User: What chemical problem does this site on thioredoxin, from the Terrabacteria group, pose for a nanobody?

Reply: The surface around its redox-active cysteines is mostly loops, mixing hydrophobic side chains with charged groups and exposed backbone. A binder has to cover the greasy parts while compensating polar groups for the water they lose. All structures and binding effects here are computed predictions, not measurements.

User: The target sequence is: MKHITNKAELDQLLSTNKKVVVDFYANWCGPCKILGPIFEEVAQDKKDWTFVKVDVDQANEISSEYEIRSIPTVIFFQDGKMADKRIGFIPKNELKELLK

The starting nanobody is: EVQLVESGGGVVQPGGSLRLSCAASGFTISSAALYWYRQAAGIERELIASINPDGSTRYVDSVKGRFTISRDNSENTMYLQMNSLRAEDTGLYYCASRVPDPGLGGGSLRLYWGQGTLVTVSS

The predicted pose of the binder on its target:
């Protein structure tokens, strides 16, 4: 699971990978802690997607760019562009459906 | 209703000290992450210090050793002690917190902001 704190790193990853999904979280956030293992588990099944985690407390520039006002938030990128943004906790089956 | 109100900003000479306060209402600060941001003219807000519910703190390199974040849970108030102030510390200082939002599902947390307090460091 790739953890990104640098905007240039994320931009590079988005430019080189067709499908990217980003989990915006914080270590102290209860619902984020529940989503984290789900996100990692789904990553083992959905190998055509690149799974990335961004800690909003360590990556202020990234969080500001994508206007992350709530956590958890999951953003789906296709071809380097935001395709979807889901605010709040996502159950495992819903996350799998969003990654078809 | 969640509210955050900053105070303590002002004009200070280089090398001086200032203490900012952030009075919180509508939630208990001991259960939330608390943040100080600053915004210099023409620049986006930057996170400069944080304190987690467990009391652990984090600072950006430019303020480490000079600024101290703290909280008083009995007064529901967060503080930023700023020492050895420099001209580049001039800006609007905002407190913020991530608090459960009843409008969001699953206990999801929303970032709330104060109005900002101005700090000017000038010779």
């Amino acid at each position: 699971m790739k953890h990104i704190t640098n905007k240039a790193e994320l931009d590079q990853l988005l430019s080189t990978n067709k499908k990217v999904v980003v989990d915006f979280y914080a270590n102290w956030c209860g619902p984020c802690k529940i989503l984290g293992p789900i996100f990692e588990e789904v990553a083992q099944d959905k190998k055509d997607w690149t799974f990335v985690k961004v800690d909003v407390d360590q990556a202020n520039e990234i969080s500001s760019e994508y206007e992350i006002r709530s956590i958890p938030t999951v953003i789906f990128f296709q071809d380097g562009k935001m395709a979807d943004k889901r605010i709040g906790f996502i159950p495992k089956n819903e996350l799998k459906e969003l990654l078809k | 209703e969640v509210q955050l109100v900053e105070s303590g900003g002002g004009v200070v000479q280089p090398g001086g000290s200032l203490r900012l306060s952030c009075a919180a209402s509508g939630f208990t600060i001991s259960s939330a992450a608390l943040y100080w941001y600053r915004q210099a003219a023409g620049i986006e807000r930057e996170l400069i210090a944080s304190i987690n519910p467990d009391g652990s703190t984090r600072y950006v390199d430019s303020v480490k050793g000079r600024f101290t974040i703290s909280r008083d849970n009995s007064e529901n108030t967060m503080y930023l002690q700023m020492n050895s102030l420099r001209a580049e510390d001039t800006g609007l200082y905002y407190c913020a917190s991530r608090v459960p939002d009843p409008g969001l599902g699953g206990g999801s947390l929303r970032l709330y902001w104060g109005q900002g307090t101005l700090v000017t460091v000038s010779s």

Numbering runs sequentially along each chain, without an antibody scheme. The first step is S to G at position 108 in the binder's CDR3. The start has no reliable pose, so the serine's contacts are unknown. Would this raise or lower binding?

Reply: Raise it greatly, the predictions say, and G108 is carried forward. It lightly touches target P31, I71 and P72. Glycine's small size or backbone freedom probably lets the loop settle there.

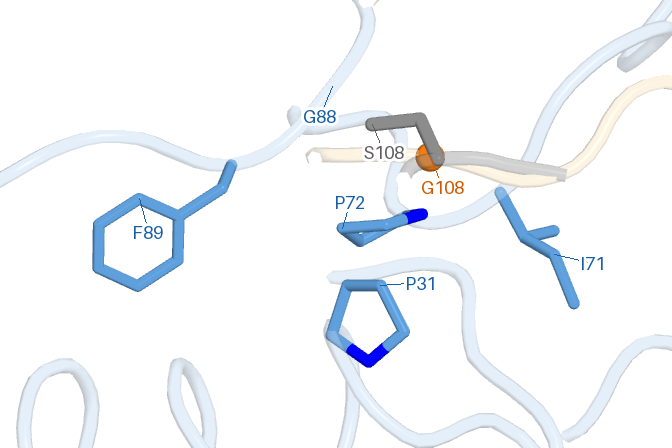
S to G at position 108, with the old side chain gray, the new residue orange, and target P31, I71, P72, G88 and F89 blue. Each close-up shows one of several predicted models, with close polar atoms joined by dashes; the discussion ignores those that don't recur across predictions.

User: Next come Y to K at position 35 in CDR1 and N to T at position 52 in CDR2. Y35 packs against and hydrogen-bonds to target D57, while N52 grazes target W28 and D57. Is the pair an upgrade?

Reply: No, a large predicted downgrade, with no dependable pose. Lysine could in principle pair with aspartate, but that evidently isn't enough here. Neither substitution can be blamed alone.

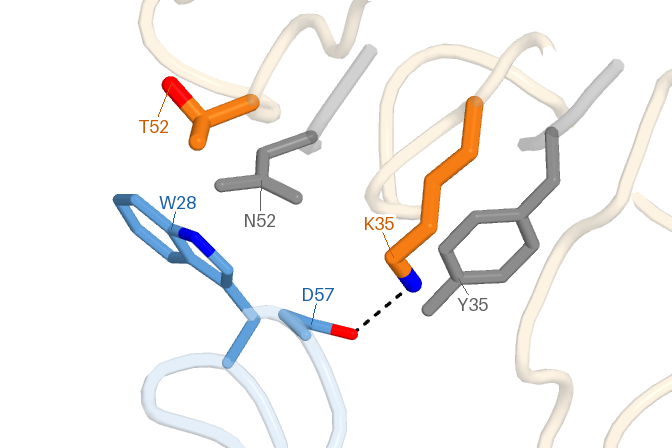
Y to K at position 35 and N to T at position 52, with target W28 and D57.

User: Binder G103 in CDR3 has no lasting target contact. Is binding enhanced by G to S at position 103?

Reply: No, it is predicted to be diminished. Serine makes no lasting contact either. Binder N52 gains packing against target W28, but binder G107 loses its backbone hydrogen bond to target F89, suggesting that the loop's shape depends on glycine.

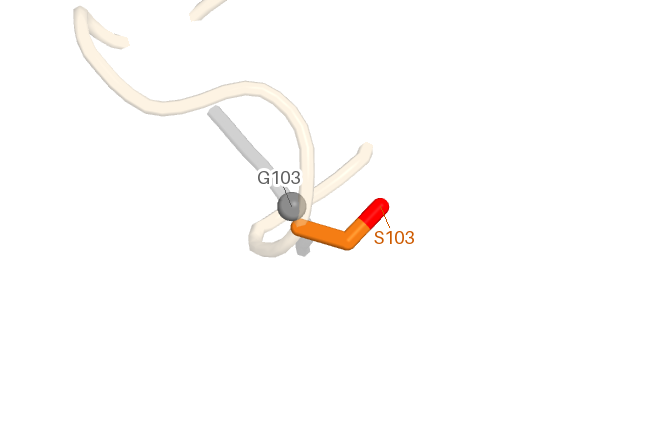
G to S at position 103, with no target residue near enough to draw.

User: Would N to D at position 52, where asparagine brushes target W28 and D57, raise or lower binding?

Reply: Raise it, by the predictions, so D52 joins the best design so far. It sits near the like charge of target D57, which should be unfavorable, so the contacts don't explain the gain.

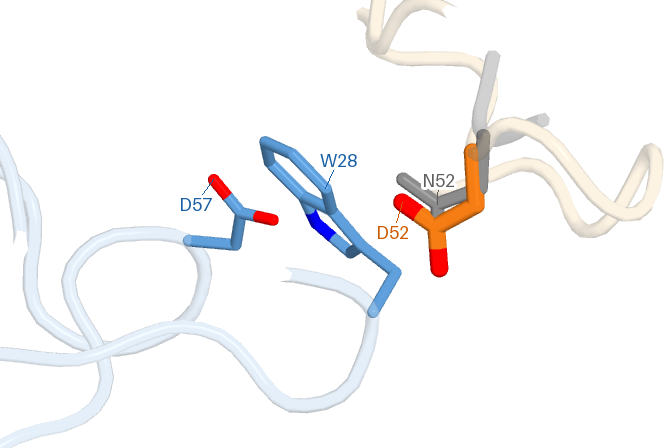
N to D at position 52, with target W28 and D57.

User: In CDR3, G108 skims target P31, I71 and P72, and L111 shares a backbone hydrogen bond with target R69. Is G to Y at position 108 with L to V at position 111 an upgrade?

Reply: No, a steep computed downgrade, leaving no reliable pose. Tyrosine may crowd the loop, or branched valine may disturb the backbone pairing; this step can't separate them.

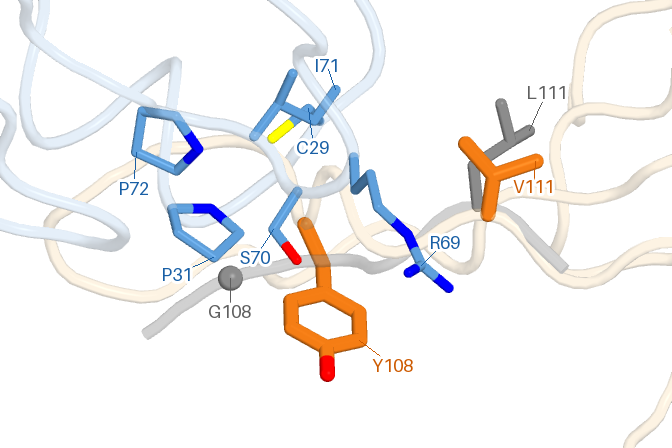
G to Y at position 108 and L to V at position 111, overlaid on the earlier pose beside target P31, R69, I71 and P72.

User: With binder D52 in place, G103 still lacks a steady contact. Does G to S at position 103 enhance binding now?

Reply: No, predicted binding is sharply diminished. Serine again finds no partner, and the bond between binder G107 and target F89 again disappears, pointing to an indirect effect on the loop.

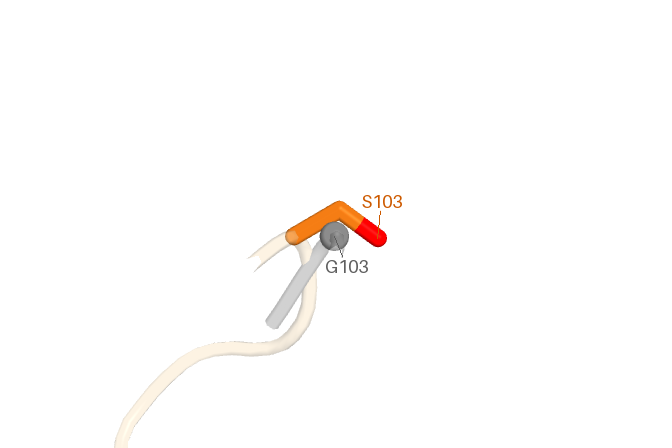
G to S at position 103, with no target residue within drawing range.

User: Would Y to L at position 35, replacing the tyrosine that packs against and hydrogen-bonds to target D57, raise or lower binding?

Reply: Neither; predicted binding is about the same, and Y35 stays. Leucine only grazes target D57, and binder L47 shifts from target N60 to D57. Target W28 loses packing from binder A33 and R98 but gains packing from binder D54 and a hydrogen bond from binder D52. These exchanges may cancel out.

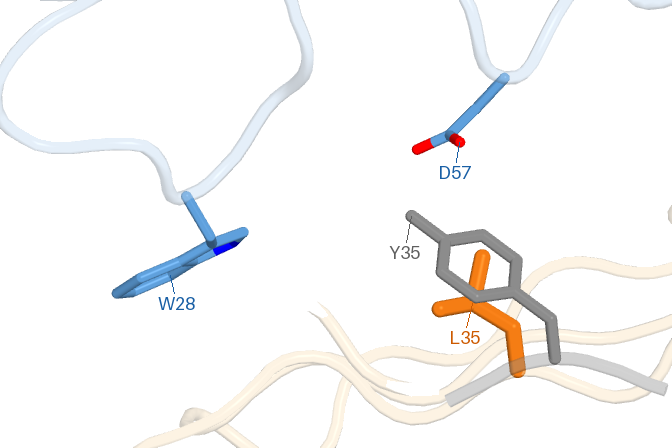
Y to L at position 35, with target W28 and D57.

User: R58 in CDR2 brushes target D57 and Q58, and R98 in CDR3 rests against target W28, V56 and I71. Is R to H at both positions 58 and 98 an upgrade?

Reply: No, a major predicted downgrade, without a trustworthy pose. Histidine lacks arginine's reach and is mostly uncharged, which could matter at either position.

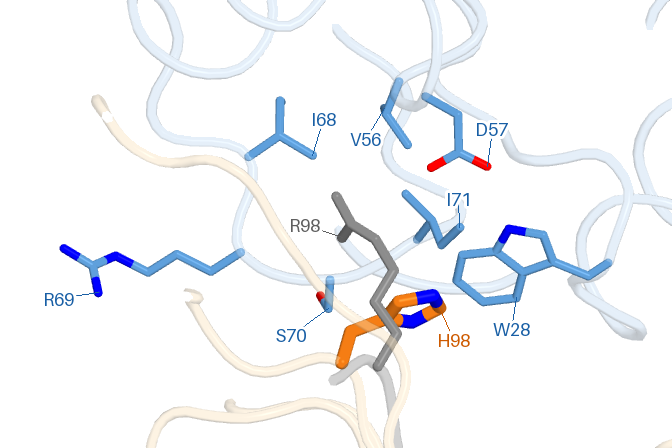
R to H at position 98, with target residues including W28, V56 and I71.

User: Is binding enhanced by G to E at position 108, where glycine just reaches target P31, I71 and P72?

Reply: No, it is greatly diminished in the predictions. Glutamate hydrogen-bonds to target S70 and binder L109 gains packing against target P31, but binder L104 loses its packing against target I87. Accommodating a side chain here seems to cost more than the new contacts repay.

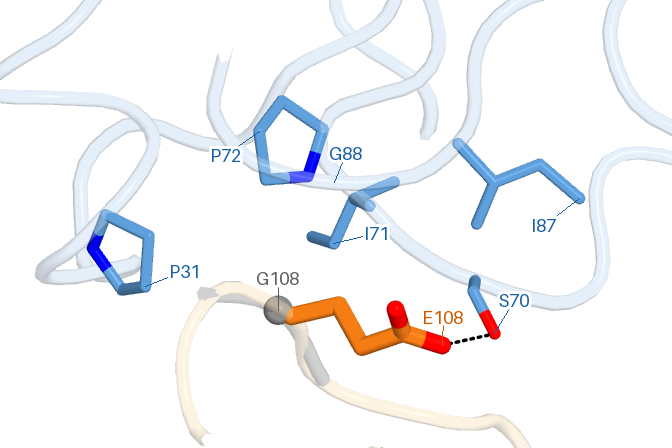
G to E at position 108, with target residues including P31, S70 and I87.

User: Would R to Y at position 98, where arginine lies against target W28, V56 and I71, raise or lower binding?

Reply: It is expected to lower it greatly, and no reliable pose emerges. A rigid, neutral ring probably can't follow this surface as arginine's long, flexible chain does.

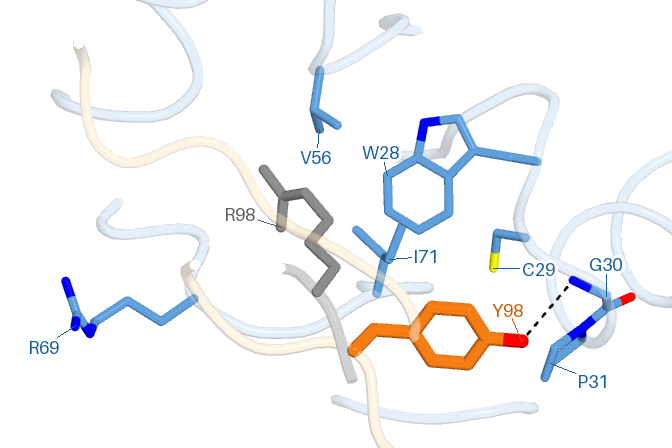
R to Y at position 98, with target residues including W28, V56 and I71.

User: D54 in CDR2 has no steady contact. L109 in CDR3 packs against target W28 and C29 and shares a backbone hydrogen bond with target I71. Is D to G at position 54 with L to Y at position 109 an upgrade?

Reply: Yes, a large predicted upgrade, and both are carried forward. G54 has no steady contact, while Y109 keeps leucine's contacts and adds packing against target I71. Binder framework residue Y37 now packs against and hydrogen-bonds to target N60, and the backbone bond to target F89 passes from binder G107 to G105. Binder R98 and L104 lose packing against target I71 and I87, respectively. The ring may cover the hydrophobic patch better, though this step alone can't assign credit.

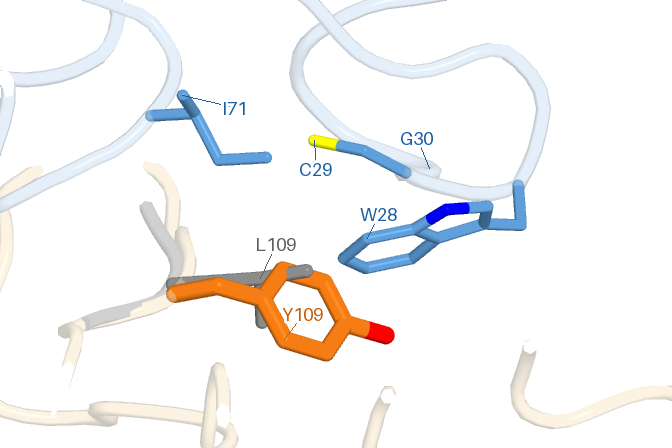
L to Y at position 109, with target W28, C29, G30 and I71.

User: Binder L111 packs against target R69 and pairs with its backbone. Is binding enhanced by L to P at position 111?

Reply: No, modelled binding is severely diminished, with no dependable pose. Proline has no amide hydrogen and restricts the backbone, so it probably disrupts that pairing.

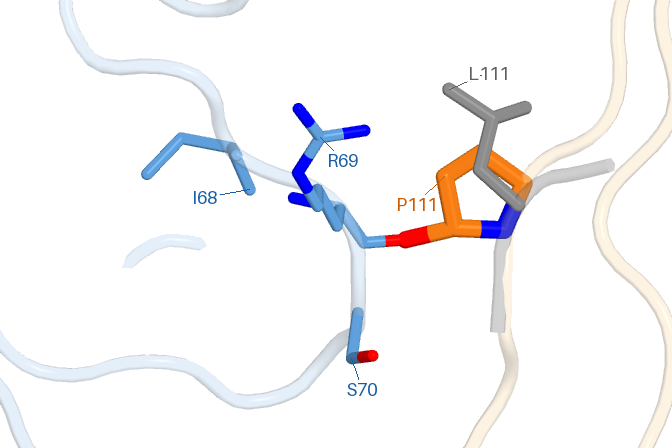
L to P at position 111, with target I68, R69 and S70.

User: Binder R58 now leans on target Q58, and G108 still skims target P31, I71 and P72. Would R to T at position 58 with G to W at position 108 raise or lower binding?

Reply: Lower it markedly, by the predictions. T58 has no steady contact. W108 packs against target S70, I87 and G88, and binder R98 regains target I71, but binder G105 loses its bond to target F89. Either lost reach or a displaced loop could be responsible.

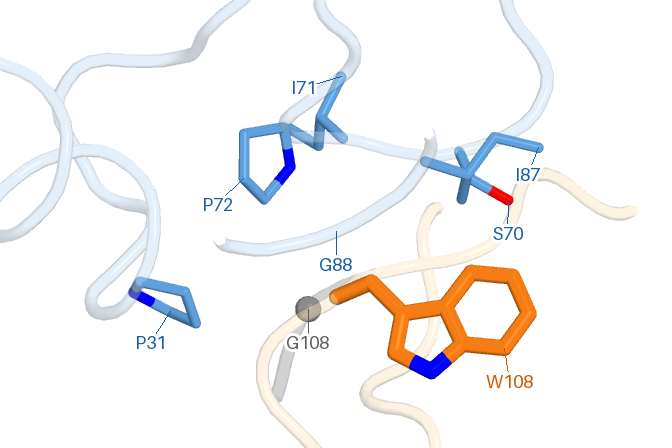
G to W at position 108, with target residues including S70, I87 and G88.

User: Binder Y109 contacts target W28, C29 and I71. Is Y to L at position 109, keeping binder G54, an upgrade?

Reply: No, a large computed downgrade, which isolates tyrosine's contribution. Leucine keeps the same partners, and binder R98 regains target I71. However, binder Y37 loses packing against target N60, and the bond to target F89 returns from binder G105 to G107. Tyrosine may therefore help seat the wider interface.

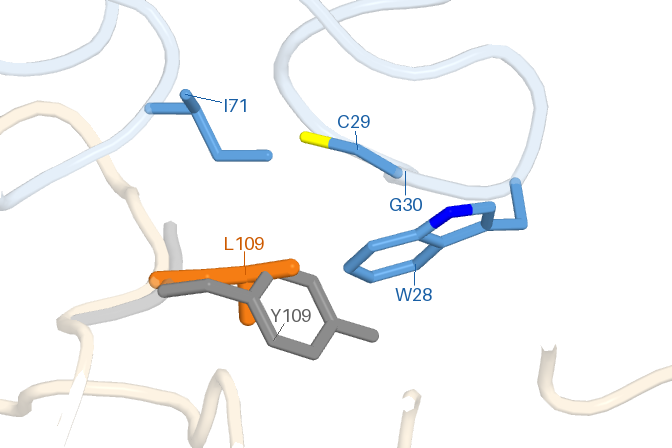
Y to L at position 109, with target W28, C29, G30 and I71.

User: P53 in CDR2 rests on target W28. Is binding enhanced by P to T at position 53?

Reply: No, it is predicted to fall steeply. Threonine only brushes target W28 and D57. Proline likely both stiffens the loop and offers a nonpolar face to the tryptophan.

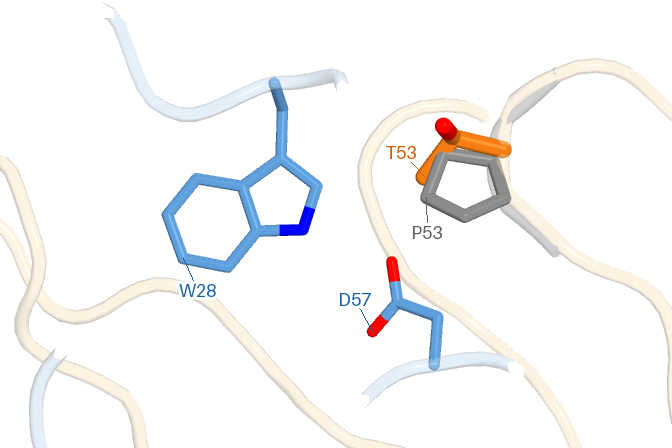
P to T at position 53, with the earlier binder overlaid on the new pose beside target W28 and D57.

User: Would R to L at position 58, where arginine packs against target Q58, raise or lower binding?

Reply: Lower it greatly, the predictions suggest, leaving no reliable pose. This polar stretch of the target probably suits a long, charged side chain better than a shorter, greasy one.

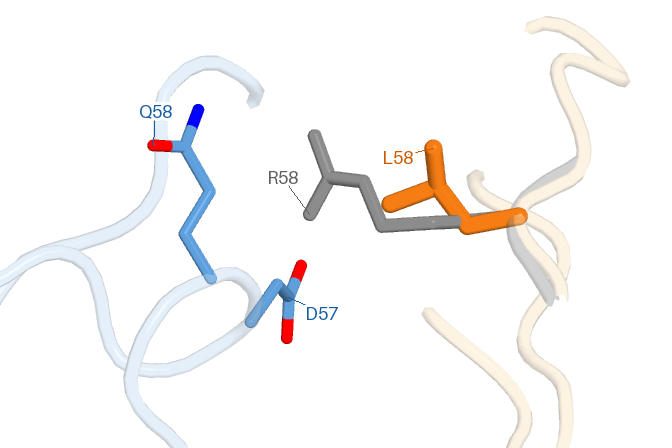
R to L at position 58, overlaid on the earlier pose beside target D57 and Q58.

User: L104 in CDR3 lightly touches target S70, I71 and I87. Is L to F at position 104 an upgrade?

Reply: No, a predicted downgrade. Phenylalanine packs against target S70, I87 and G88, but binder G105 loses its bond to target F89. The extra bulk may push the loop out of alignment.

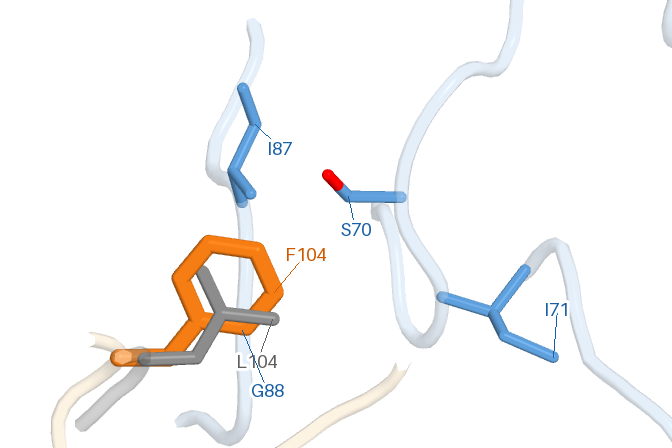
L to F at position 104, with target S70, I71, I87 and G88.

User: Which design is best overall?

Reply: The one carrying D52, G54, G108 and Y109. It is predicted to bind far better than the start, with a confidently modelled interface.

Its sequence is: EVQLVESGGGVVQPGGSLRLSCAASGFTISSAALYWYRQAAGIERELIASIDPGGSTRYVDSVKGRFTISRDNSENTMYLQMNSLRAEDTGLYYCASRVPDPGLGGGGYRLYWGQGTLVTVSS

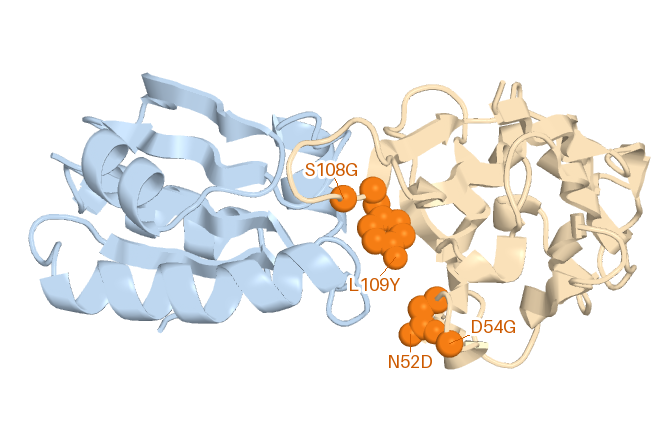
The final complex, with the target pale blue, the binder pale orange and side chains that differ from the start as orange spheres.

User: What does this target want from a binder?

Reply: The predictions favor surrounding target W28 with binder A33, D52, P53, R98 and Y109, particularly a rigid proline at 53, a long arginine at 98 and an aromatic tyrosine at 109. They also favor backbone hydrogen bonds from binder G105, Y109 and L111 to target F89, I71 and R69, respectively.

On the polar side, binder R58 meets target Q58, binder Y37 and L47 meet target N60, and binder Y35 meets target D57, although leucine serves about as well at 35. The predictions favor keeping glycine at binder positions 103 and 108, and avoiding extra bulk at 104, proline at 111 and leucine at 58. Added packing seems a poor trade whenever it costs the backbone bond to target F89.